# A helical minibinder against a ubiquitin-like domain-containing protein

The starting design is an 87-residue minibinder that lays two helices against a ubiquitin-like domain-containing protein from Percomorphaceae.

Target: MDITISLLKGEPHILRVHPHDTVGSLKILIQQKLGIACETQKLVFVNGSSTTLNNDSATLESYSLRSGAKLSLLVTPVTPVAPIQVFFQNDKGVNTTYDIKPDETVSHFKSRVEAREGVAVSQQRLLHEGKEMNEGKLSNYKIRANSTIFQTLRLRGG

Starting design: GEEDEEEEDEEEERALIAIIRELLKQVKAAKKNVKGGDGDTEEELETVTMNYKALEVLVKDYESSPKVKKLFKKLQKEYKELMKLAQ

A model of the two together, with the target as the first chain:
Amino acid sequence: MDITISLLKGEPHILRVHPHDTVGSLKILIQQKLGIACETQKLVFVNGSSTTLNNDSATLESYSLRSGAKLSLLVTPVTPVAPIQVFFQNDKGVNTTYDIKPDETVSHFKSRVEAREGVAVSQQRLLHEGKEMNEGKLSNYKIRANSTIFQTLRLRGG
Amino acid sequence: GEEDEEEEDEEEERALIAIIRELLKQVKAAKKNVKGGDGDTEEELETVTMNYKALEVLVKDYESSPKVKKLFKKLQKEYKELMKLAQ
């Protein structure tokens, strides 16, 4: 499907995407085509009402995007936050490290854990200071340099 | 932690203020074009409306910022005047 990206300045851009593409993959495509860093992109679907595409793991179709959809891209240049190192203890007690950005989402971090550890995102139960992390940014859970994230298995859910 | 989150919010606030100021310029330019009756203003109005509607949603996330709120009210007034001129 073709969507139109409208910028505050300059000409609109038409991008070809698939309904099953995620918001995150769209932001990567925009970065590749327009040179705009993903983290500075604020995408809003304007169609009678206005909806912010703020869940990078959601599909475009979940936001009801169809061919001919017009997205407003607002660029909020932020000072890059240096990655911080955190500790990760898996369900077997093995300790490793990750370099994360505080504004990285839990969903994105779980995908990195899947790639490295082989544990499906749906089976991951990640804890910081006893609080389970499911959605939002890692910083929402007070993750800082040298924080430890614990992976456990869902025992009673399974 | 909390200091890092506060610093990031200030940068986003500053960026949002810059966006509001840029759109305010575009609204004022569009008002001149509509008043002048010069050329095709329909595409310009569509672009301004789309960006205003998008900005309106983003500003709601910063309702606690007096700076953003005050500046957006100025934009909103100018935008409403533009829409009356274009009708």
């Amino acid at each position: 499907m073709d969507i139109t990206i409208s910028l505050l300045k300059g000409e609109p851009h038409i991008l070809r995407v698939h309904p099953h593409d995620t918001v995150g993959s769209l932001k990567i495509l925009i970065q590749q085509k327009l040179g705009i860093a993903c983290e500075t992109q604020k995408l809003v679907f304007v169609n009678g009402s206005s909806t912010t595409l703020n869940n990078d793991s959601a599909t475009l179709e979940s936001y009801s995007l169809r061919s001919g959809a017009k997205l407003s891209l607002l660029v909020t240049p932020v000072t890059p936050v240096a990655p911080i190192q955190v500790f990760f203890q898996n369900d077997k007690g093995v300790n490793t490290t990750y370099d994360i950005k505080p504004d990285e989402t839990v969903s994105h971090f779980k995908s990195r854990v899947e790639a490295r550890e082989g544990v499906a995102v749906s089976q991951q139960r990640l804890l910081h200071e006893g609080k389970e992390m499911n959605e939002g940014k890692l910083s929402n859970y007070k993750i800082r340099a040298n924080s430890t994230i614990f992976q456990t298995l869902r025992l009673r859910g399974g | 932690g909390e200091e890092d989150e506060e610093e990031e919010d200030e940068e986003e606030e500053r960026a949002l203020i810059a966006i509001i100021r840029e759109l305010l310029k575009q609204v004022k330019a569009a008002k001149k074009n509509v008043k002048g009756g010069d050329g095709d203003t329909e595409e310009e109005l569509e672009t301004v409306t789309m960006n205003y509607k998008a900005l309106e949603v983003l500003v709601k996330d910063y309702e606690s910022s007096p700076k953003v709120k005050k500046l957006f009210k100025k934009l909103q007034k100018e935008y409403k005047e533009l829409m009356k001129l274009a009708q």

Helix 1 runs from the target's Thr76–Thr79 stretch to the loop carrying Leu8. Helix 2 covers the target's strand residues Lys42, Val44, Lys70, Ser72 and Leu74 and reaches the loop around Ser50. All structures and effects here are computed, with outcomes taken from comparing modelled interfaces rather than from measurement. Each variant is built on and compared with the template, the best design so far.

## M50V

With M50V in helix 2, predicted affinity is higher. The binder's Met50 lies against target Lys70, Leu71 and Ser72; valine gives up Leu71 and picks up Val46. A compact hydrophobic side chain may suit this surface better, although helix 1 also gains a hydrogen bond from Gln26 to the target's Leu7 backbone. This variant becomes the template.

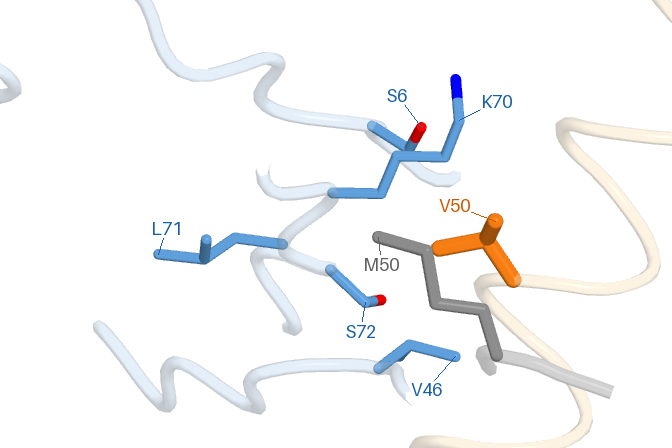
M50V, with the old side chain in gray, the new one in orange and target residues, including Val46, Lys70 and Ser72, in blue. These views use one predicted model apiece and draw its polar contacts as dashes; only those that persist from model to model count as bonds in the text.

## E11F and L58P

Together, E11F and L58P give much lower predicted affinity. In the template, Glu11 grazes target Thr79 and Leu58 rests on target Val44 and Leu74. The variant cannot be placed reliably. Proline probably disrupts helix 2, but the two effects are not separated.

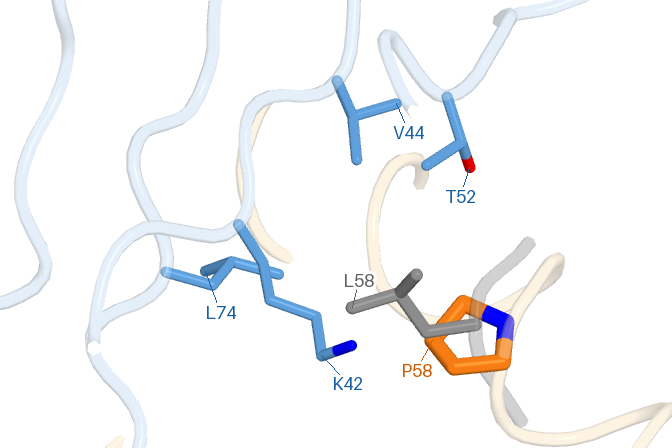
L58P, overlaid on the template's pose, near target Val44 and Leu74.

## I19V

I19V is far inferior by the score. The binder's Ile19 contacts target Leu74 and Val75, whereas valine meets Leu8 instead, and Gln26 loses its bond to the target's Leu7 backbone. These shifts do not clearly explain so large a drop.

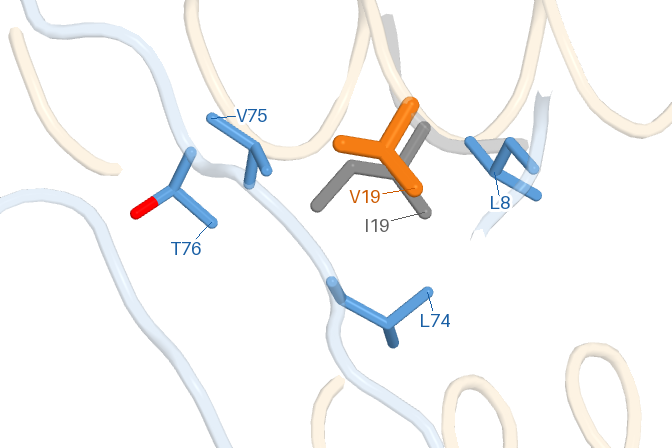
I19V beside target Leu8, Leu74 and Val75.

## L23V

Predicted affinity is much lower with L23V. The binder's Leu23 sits against target Leu8, and with valine the model finds no dependable binding position. Valine is shorter and less favorable in helices, so it may weaken both the contact and the helix.

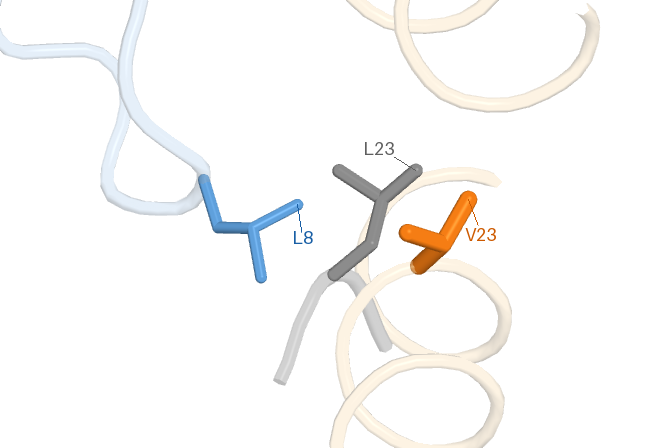
L23V next to target Leu8.

## N51F and A54Y

The variant carrying N51F and A54Y is far inferior by the score. The binder's Asn51 touches target Leu8 and hydrogen-bonds to Ser72 and the Leu7 backbone, while Ala54 lies against target Val44. The variant's placement is uncertain. Phenylalanine cannot make those bonds, and either ring could crowd the interface.

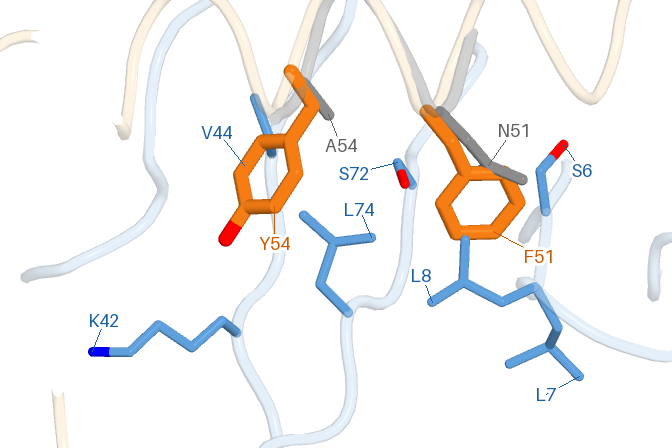
N51F and A54Y, overlaid on the template's pose, near target Leu7, Leu8, Val44 and Ser72.

## V57H

V57H is superior by the score. The binder's Val57 touches only target Ser50. Histidine extends to Thr51 and hydrogen-bonds to Thr52 and the Ser50 backbone. Longer reach along this loop is a plausible cause, and a polar ring suits its hydroxyl-rich surface. The template now carries M50V and V57H.

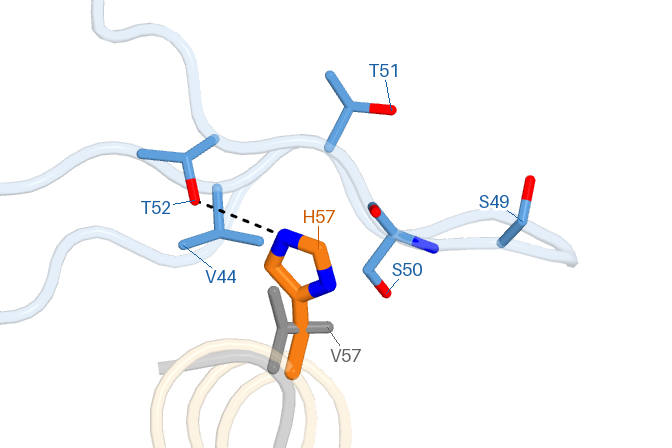
V57H against target Ser50, Thr51 and Thr52.

## E11T and T47L

Combining E11T with T47L leaves predicted affinity much lower. The binder's Glu11 hydrogen-bonds to target Thr79, which the shorter threonine only brushes. Leu47 makes firmer contact with target Pro12 than Thr47 does, but binder Glu43 loses Pro12 and Val50 loses target Ser6. Either substitution could be responsible.

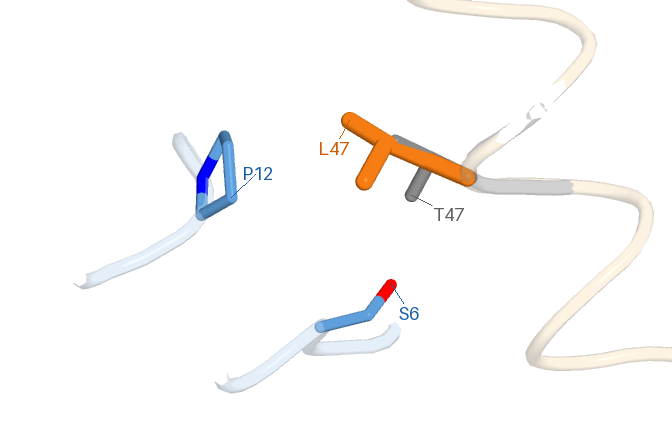
T47L near target Ser6 and Pro12, with the old binder overlaid on the new pose.

## E46I and V50I

E46I with V50I is far inferior by the score. In the template, Glu46 forms a salt bridge with target Lys70, and Val50 nestles among target Ser6, Val46, Lys70 and Ser72. No trustworthy arrangement emerges for the variant. The missing charge, the extra bulk at position 50, or both may be the cause.

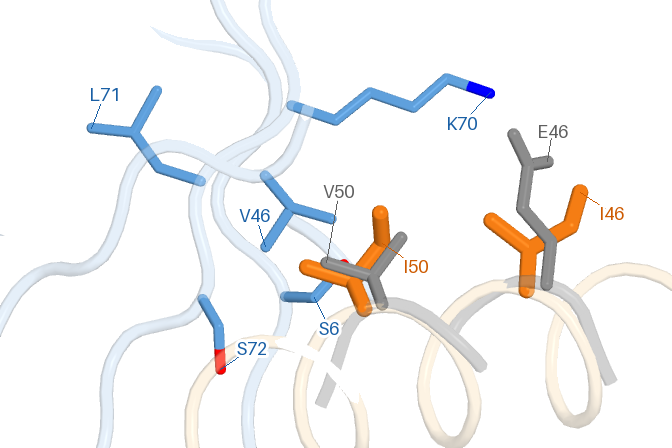
E46I and V50I, overlaid on the template's pose, near target Val46, Lys70 and Ser72.

## E22D and L58A

For E22D plus L58A, predicted affinity is much lower. The binder's Glu22 leans on target Leu8, and Leu58 spans target Lys42, Val44 and Leu74. With both shortened, the model cannot settle on a complex. Alanine would leave much of that largely hydrophobic patch uncovered, though aspartate may contribute too.

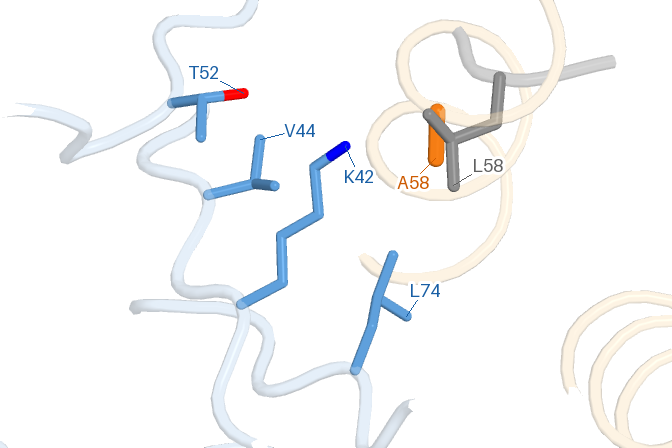
L58A facing target Lys42, Val44 and Leu74.

## L58Q

L58Q alone is far inferior by the score. Again the binder has no reliable placement, leaving Leu58's contacts with target Lys42, Val44 and Leu74 without a clear replacement. Glutamine is similar in size but polar, which suggests that this site needs hydrophobic character as well as bulk.

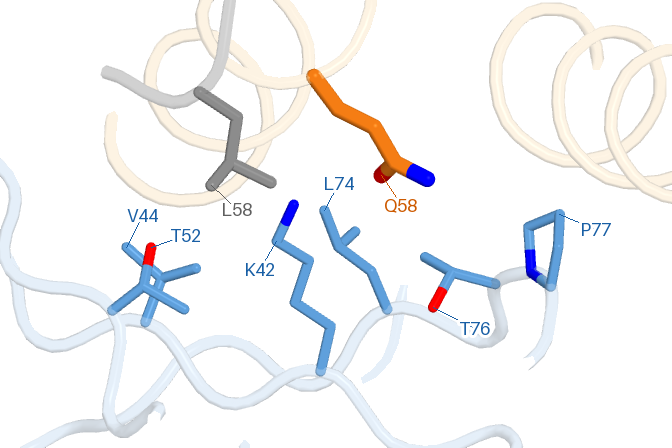
L58Q near target Lys42, Val44 and Leu74.

## E22L and H57L

Predicted affinity is about the same with E22L and H57L. The binder's Leu22 touches target Leu8, as glutamate does. Leu57 keeps target Ser50 and Thr51 but loses both of histidine's hydrogen bonds. Reach may therefore matter more than those bonds, unless Leu22 offsets their loss. The template stays as it is.

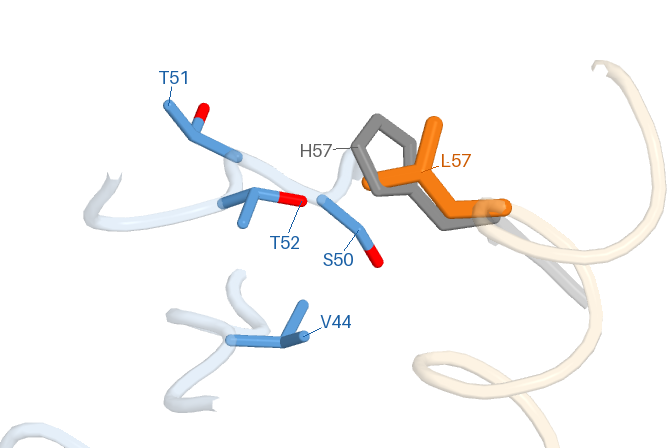
H57L beside target Ser50, Thr51 and Thr52.

## E22Q

E22Q is level with the template by the score. Glutamine preserves the contact with target Leu8, so the binder's negative charge here seems dispensable. Binder Glu11 also loses its hydrogen bond to target Thr79 without evident cost. The substitution is not kept.

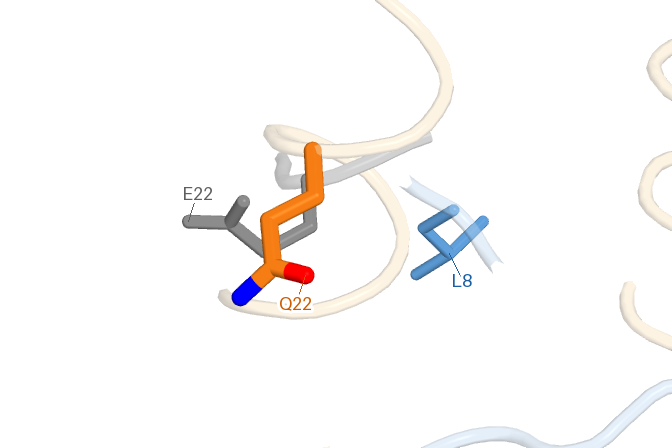
E22Q alongside target Leu8.

## K53L

K53L leaves predicted affinity essentially unchanged. Both lysine and leucine on the binder rest against target Val46, suggesting that the contact relies on the side chain's hydrocarbon portion. The template retains Lys53.

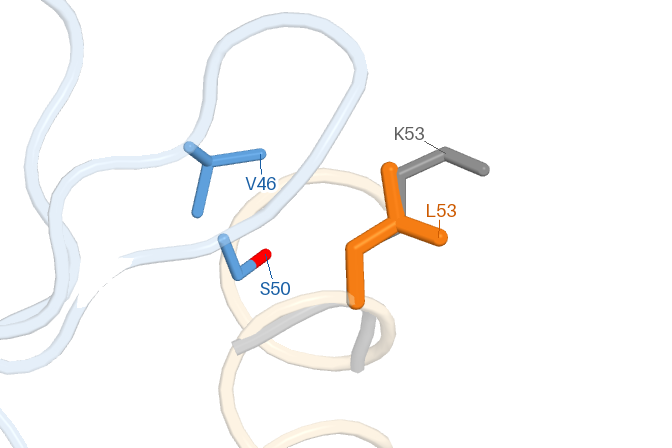
K53L near target Val46 and Ser50.

## A15T and A18G

The A15T and A18G variant is comparable to the template by the score. The binder's Ala15 sits on target Thr76 and Ala18 skims Pro77; both replacements only graze Thr76. This edge of the interface appears tolerant, and neither substitution is carried forward.

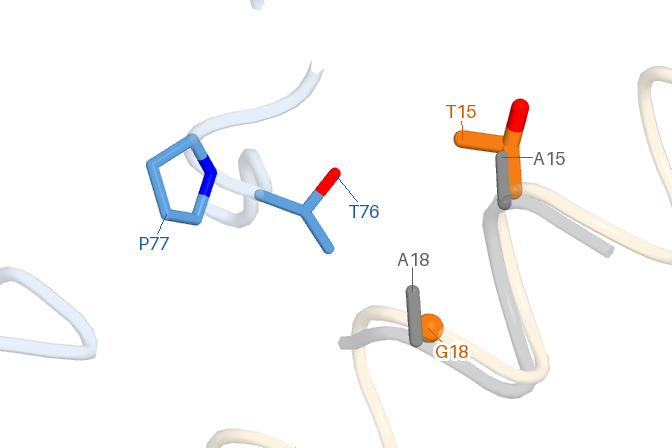
A15T and A18G by target Thr76 and Pro77.

## V50F

With V50F, predicted affinity is much lower. The binder's Val50 contacts target Ser6, Val46, Lys70 and Ser72, but phenylalanine keeps only Lys70. Binder Glu11 and Gln26 also lose hydrogen bonds, to target Thr79 and Leu7 respectively. The ring is probably too large for this spot, consistent with valine's advantage over methionine.

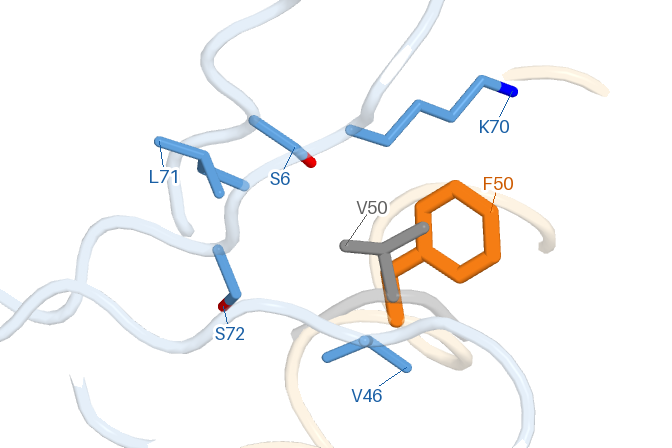
V50F among target Ser6, Val46, Lys70 and Ser72.

## E8Y and I19D

E8Y together with I19D is superior by the score. The binder's position 8 lies in a loop and makes no lasting target contact before or after. Ile19 touches target Leu8, Leu74 and Thr76, while Asp19 keeps only Leu8. Binder Leu55 gains target Leu74, but Gln26 loses its bonds to the target backbone. The contacts do not explain the gain, and neither substitution can be credited alone. Both enter the template.

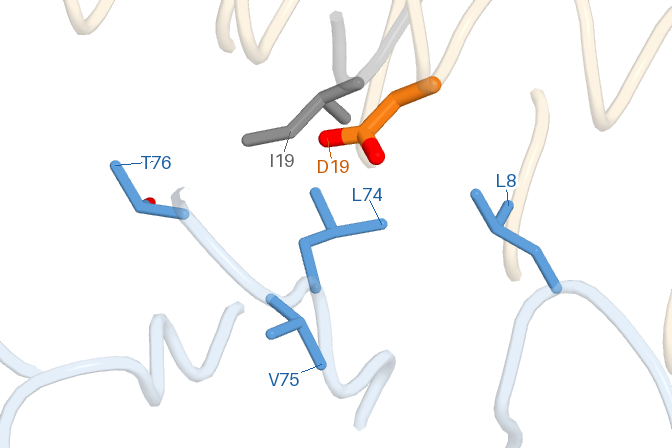
I19D near target Leu8, Leu74 and Thr76.

## E12V and E43K

E12V and E43K together give lower predicted affinity. The binder's Glu12 forms a salt bridge with target Lys42, and Glu43 touches target Pro12 while lying near the like-charged target Glu11. Neither replacement holds a steady contact. The lost interactions may outweigh any relief of repulsion, and the template is unchanged.

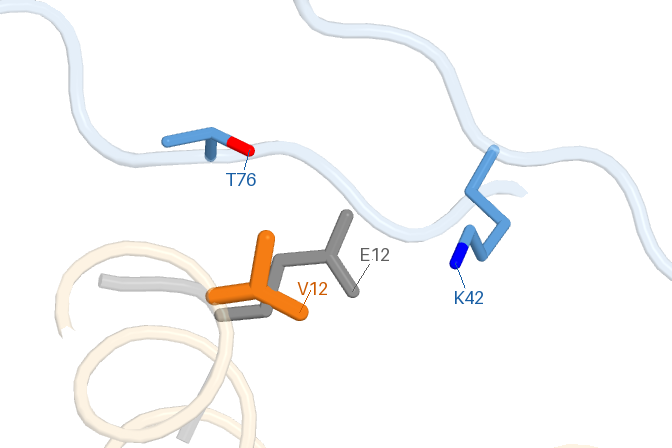
E12V near target Lys42 and Thr76.

## What the target wants from a binder

The best design carries E8Y, I19D, M50V and V57H. Its predicted affinity is much higher than the starting design's, and its interface is modelled with confidence.

Final design: GEEDEEEYDEEEERALIADIRELLKQVKAAKKNVKGGDGDTEEELETVTVNYKALEHLVKDYESSPKVKKLFKKLQKEYKELMKLAQ

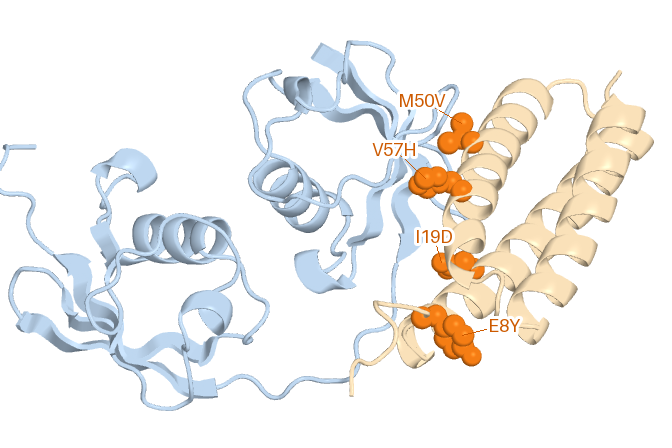
The final complex, with the target in pale blue, the binder in pale orange and the substituted side chains as orange spheres.

The predictions favor hydrophobic contacts at three binder positions: leucine at 23 against target Leu8, leucine at 58 over target Val44 and Leu74, and a compact valine at 50 between target Val46, Lys70 and Ser72. At binder position 57 they favor a side chain that reaches along the target's Ser50–Thr52 loop, with histidine the best supported.

They also favor keeping the binder's Asn51 for hydrogen bonds to target Leu7 and Ser72, a small Ala54 against target Val44, and Glu12 and Glu46 opposite target Lys42 and Lys70, though these positions change only in paired substitutions. Binder positions 15, 18, 22 and 53 tolerate some variation. Position 19 follows no simple rule, since valine fares poorly while aspartate does well alongside Tyr8.

The substitutions to avoid, according to the predictions, shorten Leu23, make position 58 polar or put a bulky ring at 50. Alanine or proline at 58 and aromatic rings at 51 and 54 also look unfavorable, on the weaker evidence of paired substitutions.